User: The target is large ribosomal subunit protein uL11 from Rickettsia africae.

Target sequence: MSQKAIKGYINLIIPAAGATPAPPIGPALGQRKVNIAAFCKDFNDATQGMEKGIPLPTVITVYEDSSFSFKIKTPPASYFLKKYAKITKGSSATKKEAVVGKVTMDDCREIAKLKMPDLNTKNIEAATKIICGSAASMGLEVVGN

Starting minibinder: SSEEWKELREALKRLWKRMSLKEKVRFAMRVAERLGLKADPKEVEEFLREIGGRIPLELFWMQHLGVMELLAIPEKRRKVLRVMREAIREEEQ

Modelled complex:
Amino acid sequence: MSQKAIKGYINLIIPAAGATPAPPIGPALGQRKVNIAAFCKDFNDATQGMEKGIPLPTVITVYEDSSFSFKIKTPPASYFLKKYAKITKGSSATKKEAVVGKVTMDDCREIAKLKMPDLNTKNIEAATKIICGSAASMGLEVVGN
Amino acid sequence: SSEEWKELREALKRLWKRMSLKEKVRFAMRVAERLGLKADPKEVEEFLREIGGRIPLELFWMQHLGVMELLAIPEKRRKVLRVMREAIREEEQ
């Protein structure tokens, strides 16, 4: 297969089996003259084997002839962290402002293993620290070791 | 077609509920081998033991073993579908 010249990349988070021409997909692809309906069908065909709605970071390569290819990455750390988190109960939702829940260090390590293909490190300890940072950013308390 | 994938998902869900951990590892390894993907059975077993109840199983073996990379290529999707359907049928025996 001959190499096609790359025009650019589009980075979007798209729900599995849920791509539609609505924003943000339609406007993003339309600006690059990519066939929106073709992409949505292709993406949905590629992700039909997964649970519908899982957020999938997707890198779309646009070629000079306006054709496309795409690569589907692992879900965001926030998706996994929400699955692992234990929500901290408060006396009132309006009074509880600082911490929304808890995850363990072991939970973060497991998530790091899941996301390893997309992380810039092969060191599990470094990957775990990345996930812990994400947890803190979401307002989750990381407990234990 | 979308109907074939829906049927596949439903068949896999039913099969997964009855399979032991060892059977799940065997299934994943069989699919990976038939698709020409590299897989370590110890790593697959460890993952399936630790993660199975919290995260959809499709995420682990499809993305970790490279199946999603094949599915992103239109020409490869039909082969993936056929390999998975065949593997399911073999496990249902």
């Amino acid at each position: 297969m001959s190499q096609k010249a790359i025009k650019g990349y589009i980075n979007l988070i798209i729900p599995a089996a849920g791509a539609t021409p609505a924003p943000p997909i339609g406007p993003a692809l339309g600006q690059r003259k990519v066939n929106i309906a073709a992409f949505c069908k292709d993406f949905n065909d590629a992700t039909q084997g997964m649970e519908k709605g899982i957020p999938l970071p997707t890198v779309i390569t646009v070629y000079e002839d306006s054709s496309f290819s795409f690569k589907i990455k692992t879900p965001p750390a926030s998706y996994f962290l929400k699955k692992y988190a234990k929500i901290t109960k408060g006396s009132s939702a309006t009074k509880k402002e600082a911490v929304v829940g808890k995850v363990t260090m072991d939970d973060c390590r497991e998530i790091a293993k899941l996301k390893m293909p997309d992380l810039n490190t092969k060191n599990i300890e470094a990957a775990t620290k990345i996930i812990c940072g994400s947890a803190a950013s979401m307002g989750l308390e990381v407990v234990g070791n | 077609s979308s109907e074939e994938w829906k049927e596949l998902r439903e068949a896999l869900k039913r099969l997964w509920k009855r399979m032991s951990l060892k059977e799940k590892v065997r299934f994943a390894m069989r699919v990976a081998e038939r698709l020409g993907l590299k897989a370590d059975p110890k790593e697959v077993e460890e993952f399936l033991r630790e993660i199975g109840g919290r995260i959809p199983l499709e995420l682990f073996w499809m993305q970790h073993l490279g199946v999603m990379e094949l599915l992103a290529i239109p020409e490869k999707r039909r082969k993936v579908l056929r390999v998975m359907r065949e593997a399911i049928r073999e496990e249902e025996q």

Expert: All structures and binding effects discussed here are computed predictions, not laboratory measurements.

User: What is the expected outcome of changing the binder's H to V at position 64?

Expert: Probably greatly diminished binding, with no reliable placement on the target. H64, in helix 4, has no steady target contact, so the contacts don't explain this. The starting sequence remains the working design.

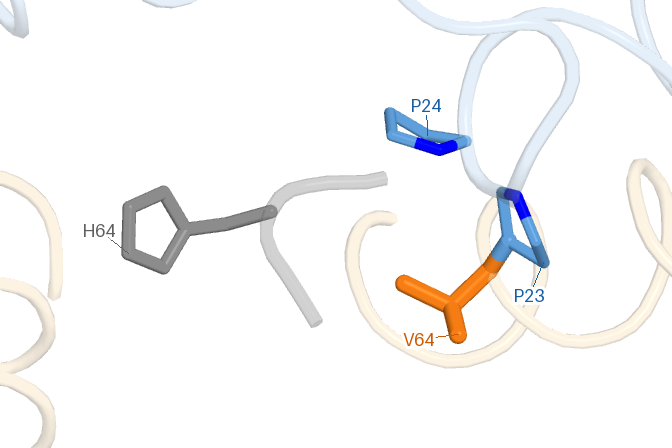
H to V at position 64 near target P23 and P24, with the old binder overlaid on the new pose (old side chain gray, new orange, target blue). These views use one predicted model apiece and draw its polar contacts as dashes; the discussion ignores those that don't recur across predictions.

User: Sort S to D at position 2 plus Q to L at position 63: stronger, weaker or no change?

Expert: No predicted change, so neither is kept. D2 gains a backbone hydrogen bond to target Q48. In helix 4, leucine loses glutamine's hydrogen bond to the target's K73 backbone, but rests against P75 as well as T74. These changes may offset each other.

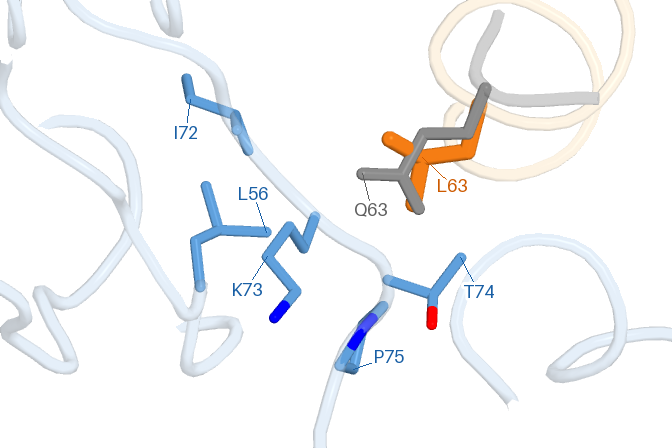
Q to L at position 63, with target K73, T74 and P75.

User: Can I to A at position 51 with R to G at position 77 be regarded as beneficial?

Expert: No, the pair is predicted to be highly detrimental and is dropped. Loop residue I51 touches target L114, while R77 in helix 6 forms a salt bridge and hydrogen bond with target D42. With both trimmed, no credible complex emerges, though either edit could be responsible.

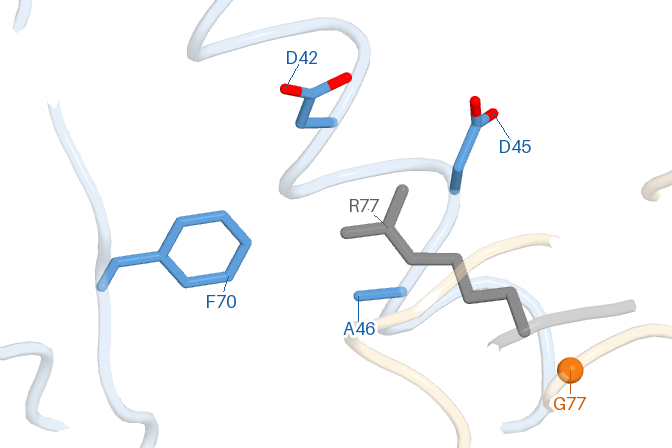
R to G at position 77, with target D42, D45 and A46.

User: What would you anticipate from Q to Y at position 63 with L to M at position 71?

Expert: A predicted improvement, making this the working design. Tyrosine keeps the hydrogen bond to the target's K73 backbone and the T74 contact, and adds packing against K73. M71, in helix 5, touches target A46 as leucine did. A broad ring that also donates a hydrogen bond may suit this loop, but neither edit is tested alone.

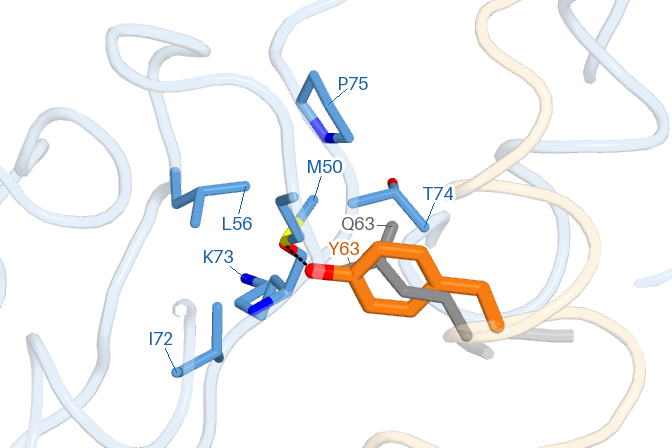
Q to Y at position 63, with target K73, T74 and P75.

User: Does the variant with I to F at position 51 and M to F at position 71 lose or gain affinity?

Expert: It is predicted to lose a great deal, with no dependable binding mode, and is discarded. In the working design, I51 meets target E110 and M71 meets target A46. One or both sites may lack room for a rigid ring.

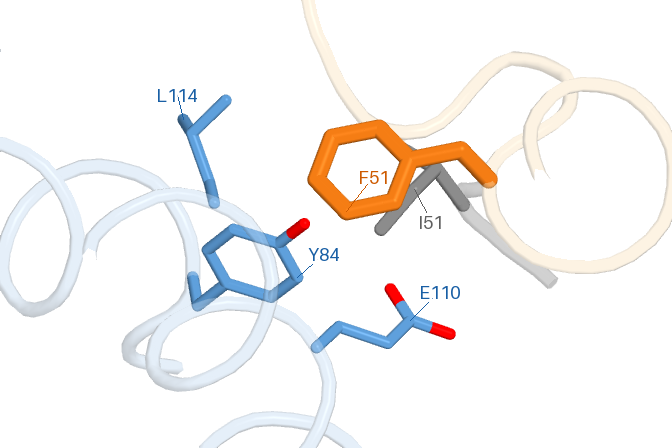
I to F at position 51, with target Y84, E110 and L114.

User: Would I regret ordering Y to K at position 63 with R to G at position 77?

Expert: Probably; predicted binding gets far worse, so the working design stands. The edits remove the ring lying against target K73 and T74 and the salt bridge to target D42, and no convincing complex remains. Both variants containing G77 fare badly, which suggests, without isolating it, that the arginine matters.

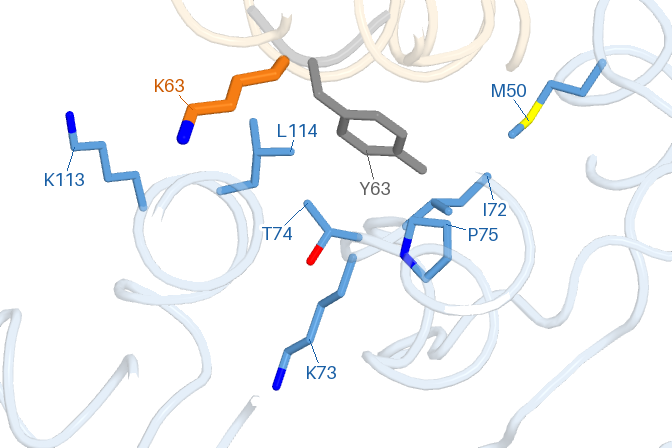
Y to K at position 63, with target K73, T74 and P75.

User: What outcome is expected for M to Y at position 68?

Expert: Probably diminished binding, so methionine stays. From helix 5, M68 nestles against target I72, which tyrosine only grazes, and binder M62 also loses contact with target G49. A flexible nonpolar chain seems to fit better here.

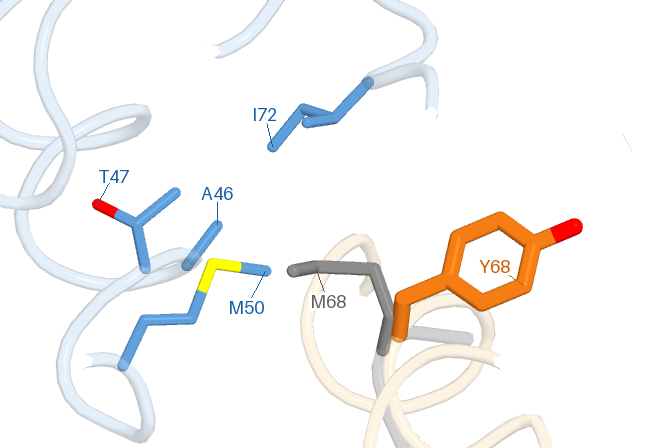
M to Y at position 68, with target M50 and I72.

User: Which bin fits M to L at position 62: stronger, weaker or no change?

Expert: Weaker, by prediction, so it is not kept. M62 in helix 4 spans target G49 and M50, whereas leucine reaches only M50. Methionine's length probably helps it cover the glycine. Binder R54 also loses its salt bridge to target E110.

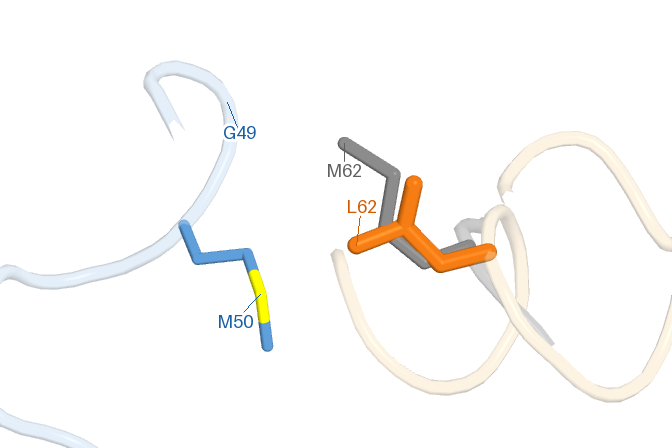
M to L at position 62, with target G49 and M50.

User: Is R to W at position 9 beneficial?

Expert: No, it is computed to be inconsequential and is left out. In helix 1, tryptophan trades a hydrogen bond to the target's Q48 backbone for one to G49, and no longer touches M50. Both side chains donate hydrogen bonds, which may explain the tolerance.

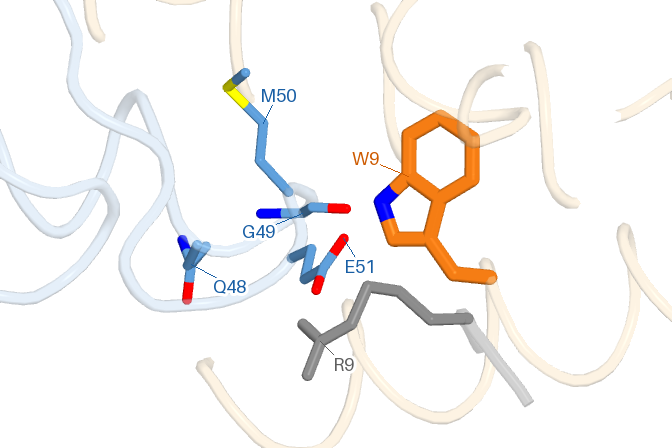
R to W at position 9, with target Q48, G49 and M50.

User: If I tried R to Y at position 54, what would you anticipate?

Expert: Essentially no predicted change, so arginine remains. This loop position gives up salt bridges to target D107 and E110, keeps touching Y84, and gains packing and a hydrogen bond with target K86. The exchange appears roughly even.

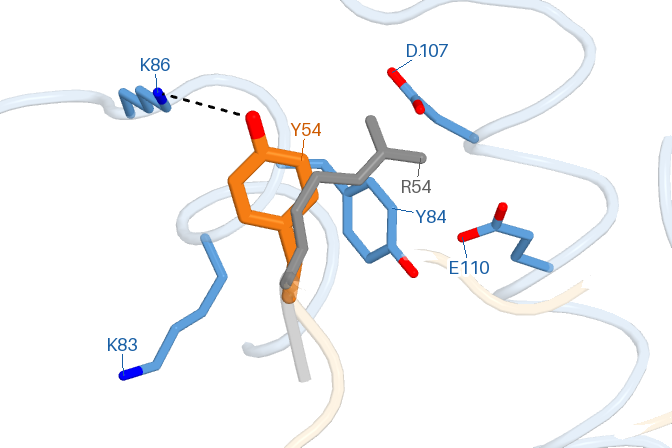
R to Y at position 54, with target Y84, K86, D107 and E110.

User: Does E to Y at position 50 lose or gain affinity?

Expert: Neither, as modelled, and it is not adopted. Tyrosine in helix 3 replaces a salt bridge to target K113 with packing along target R109, E110 and K113, perhaps compensating for the lost charge pair.

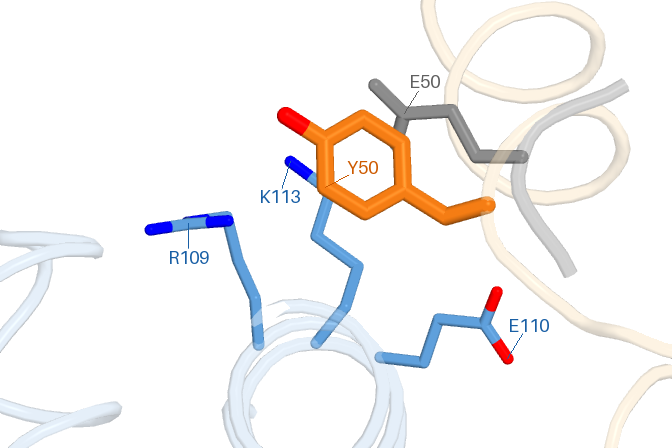
E to Y at position 50, with target R109, E110 and K113.

User: Is W to M at position 5 with Y to I at position 63 something I'd regret ordering?

Expert: Probably; computed binding gets worse, so both are dropped. M5 in helix 1 preserves the contacts with target Q48 and G49. Isoleucine still touches target T74 but loses the packing and hydrogen bond with K73. That is a plausible cause, although the paired edits leave it unproven.

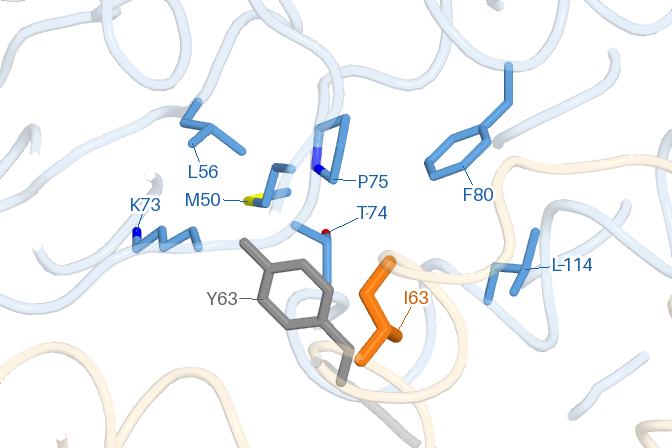
Y to I at position 63, with target K73, T74 and P75.

User: What is the expected outcome of E to S at position 58?

Expert: Probably improved binding, and this becomes the working design. E58 in helix 4 bonds to the backbone of target E51, but puts two negative charges close together. Serine also hydrogen-bonds to E51 and keeps the target M50 contact, while binder P56 settles against target E51 and I54. Relieving the repulsion likely lets these surfaces close up.

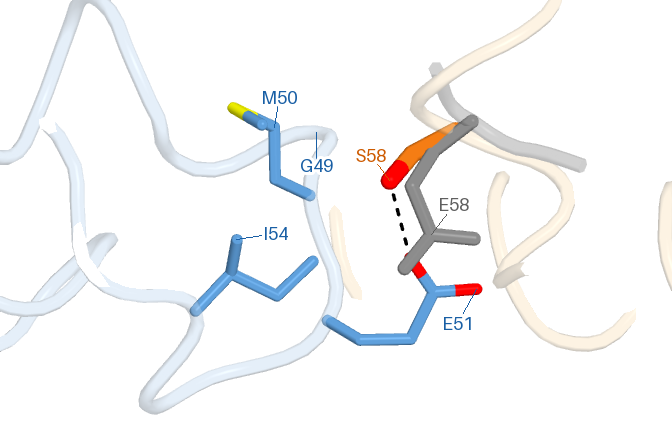
E to S at position 58, with target M50, E51 and I54.

User: Sort R to K at position 9 plus A to L at position 72: stronger, weaker or no change?

Expert: A stronger predicted binder, so both enter the working design. Lysine hydrogen-bonds to the target backbone at M50 as well as Q48. In helix 5, alanine only brushes target A46, whereas leucine reaches the target's hydrophobic F70 and I72. Either gain, or both, could account for it.

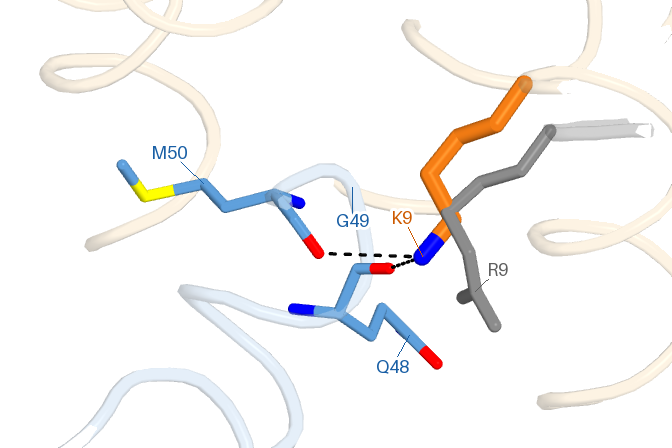
R to K at position 9, with target Q48, G49 and M50.

User: Can E to D at position 50 be considered beneficial?

Expert: No, its predicted effect is negligible, and glutamate stays. The shorter aspartate loses packing against target K113 but holds the salt bridge, which apparently suffices.

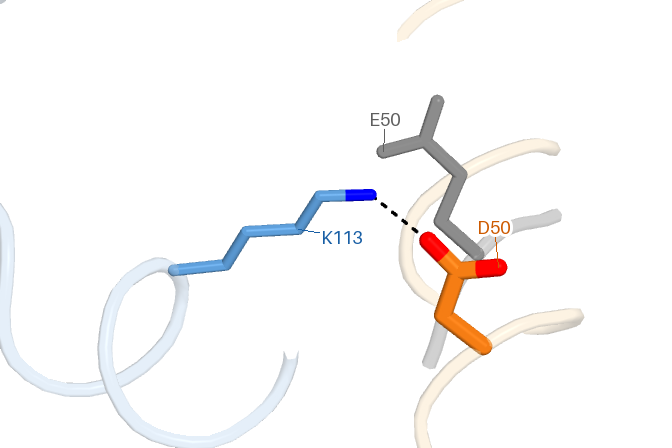
E to D at position 50, with target K113.

User: What would you anticipate from Y to S at position 63 with L to Y at position 72?

Expert: A steep predicted decline, with no trustworthy placement, so neither is kept. Serine may be too short to replace the ring against target K73 and T74, and tyrosine may be too bulky beside target F70 and I72. Their effects can't be separated.

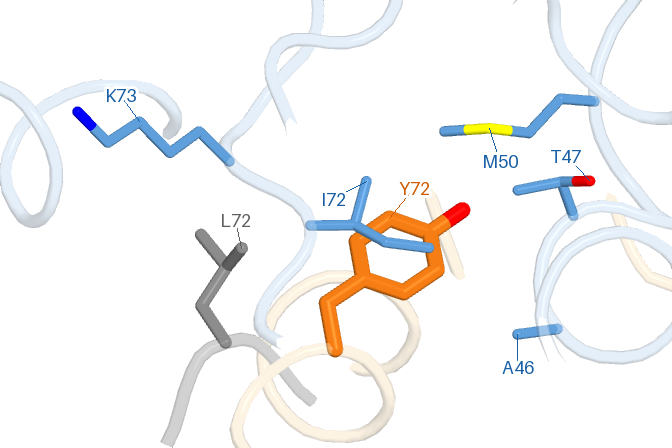
L to Y at position 72 near target A46 and I72, with the old binder overlaid on the new pose.

User: Does S to A at position 58 with Y to E at position 63 lose or gain affinity?

Expert: It is expected to lose heavily, with no well-defined complex, and is rejected. Alanine lacks the hydroxyl for bonding to target E51. Glutamate lacks the ring and cannot donate a hydrogen bond to the target's K73 backbone. Either loss might contribute.

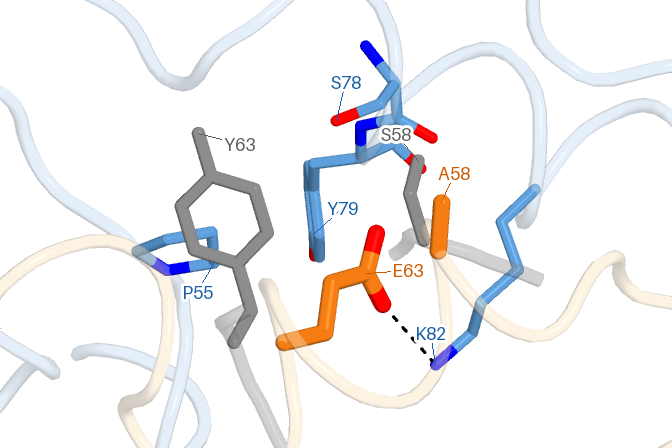
S to A at position 58 and Y to E at position 63 near target P55, S78, Y79 and K82, with the old binder overlaid on the new pose.

User: Which design is best overall?

Expert: The current working design: SSEEWKELKEALKRLWKRMSLKEKVRFAMRVAERLGLKADPKEVEEFLREIGGRIPLSLFWMYHLGVMELMLIPEKRRKVLRVMREAIREEEQ

It carries K9, S58, Y63, M71 and L72, has a confidently modelled interface, and is predicted to bind far better than the start.

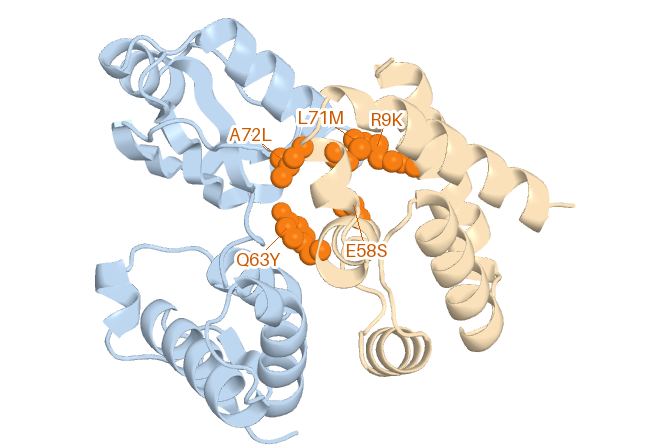
The final complex, with the target pale blue, the binder pale orange and side chains differing from the start as orange spheres.

User: What does this target want from a binder?

Expert: The predictions favor nonpolar packing bordered by hydrogen bonds. Binder F47, I51, I55 and L59 cover the target's F80 and L114 region, while M68 and L72 meet target I72, and M71 meets target A46. Along the target's Q48 to E51 loop, they favor packing from W5 and M62, a hydrogen-bond donor at 9 and a small, neutral polar residue at 58. Tyrosine at 63 against target K73 and arginine at 77 against target D42 look worth preserving, though that evidence comes from paired edits. Binder positions 50 and 54 are more tolerant.

The predictions disfavor a negative charge beside target E51, leucine at 62, valine at 64 and tyrosine at 68. Less certainly, they also argue against aromatic rings at 51, 71 and 72.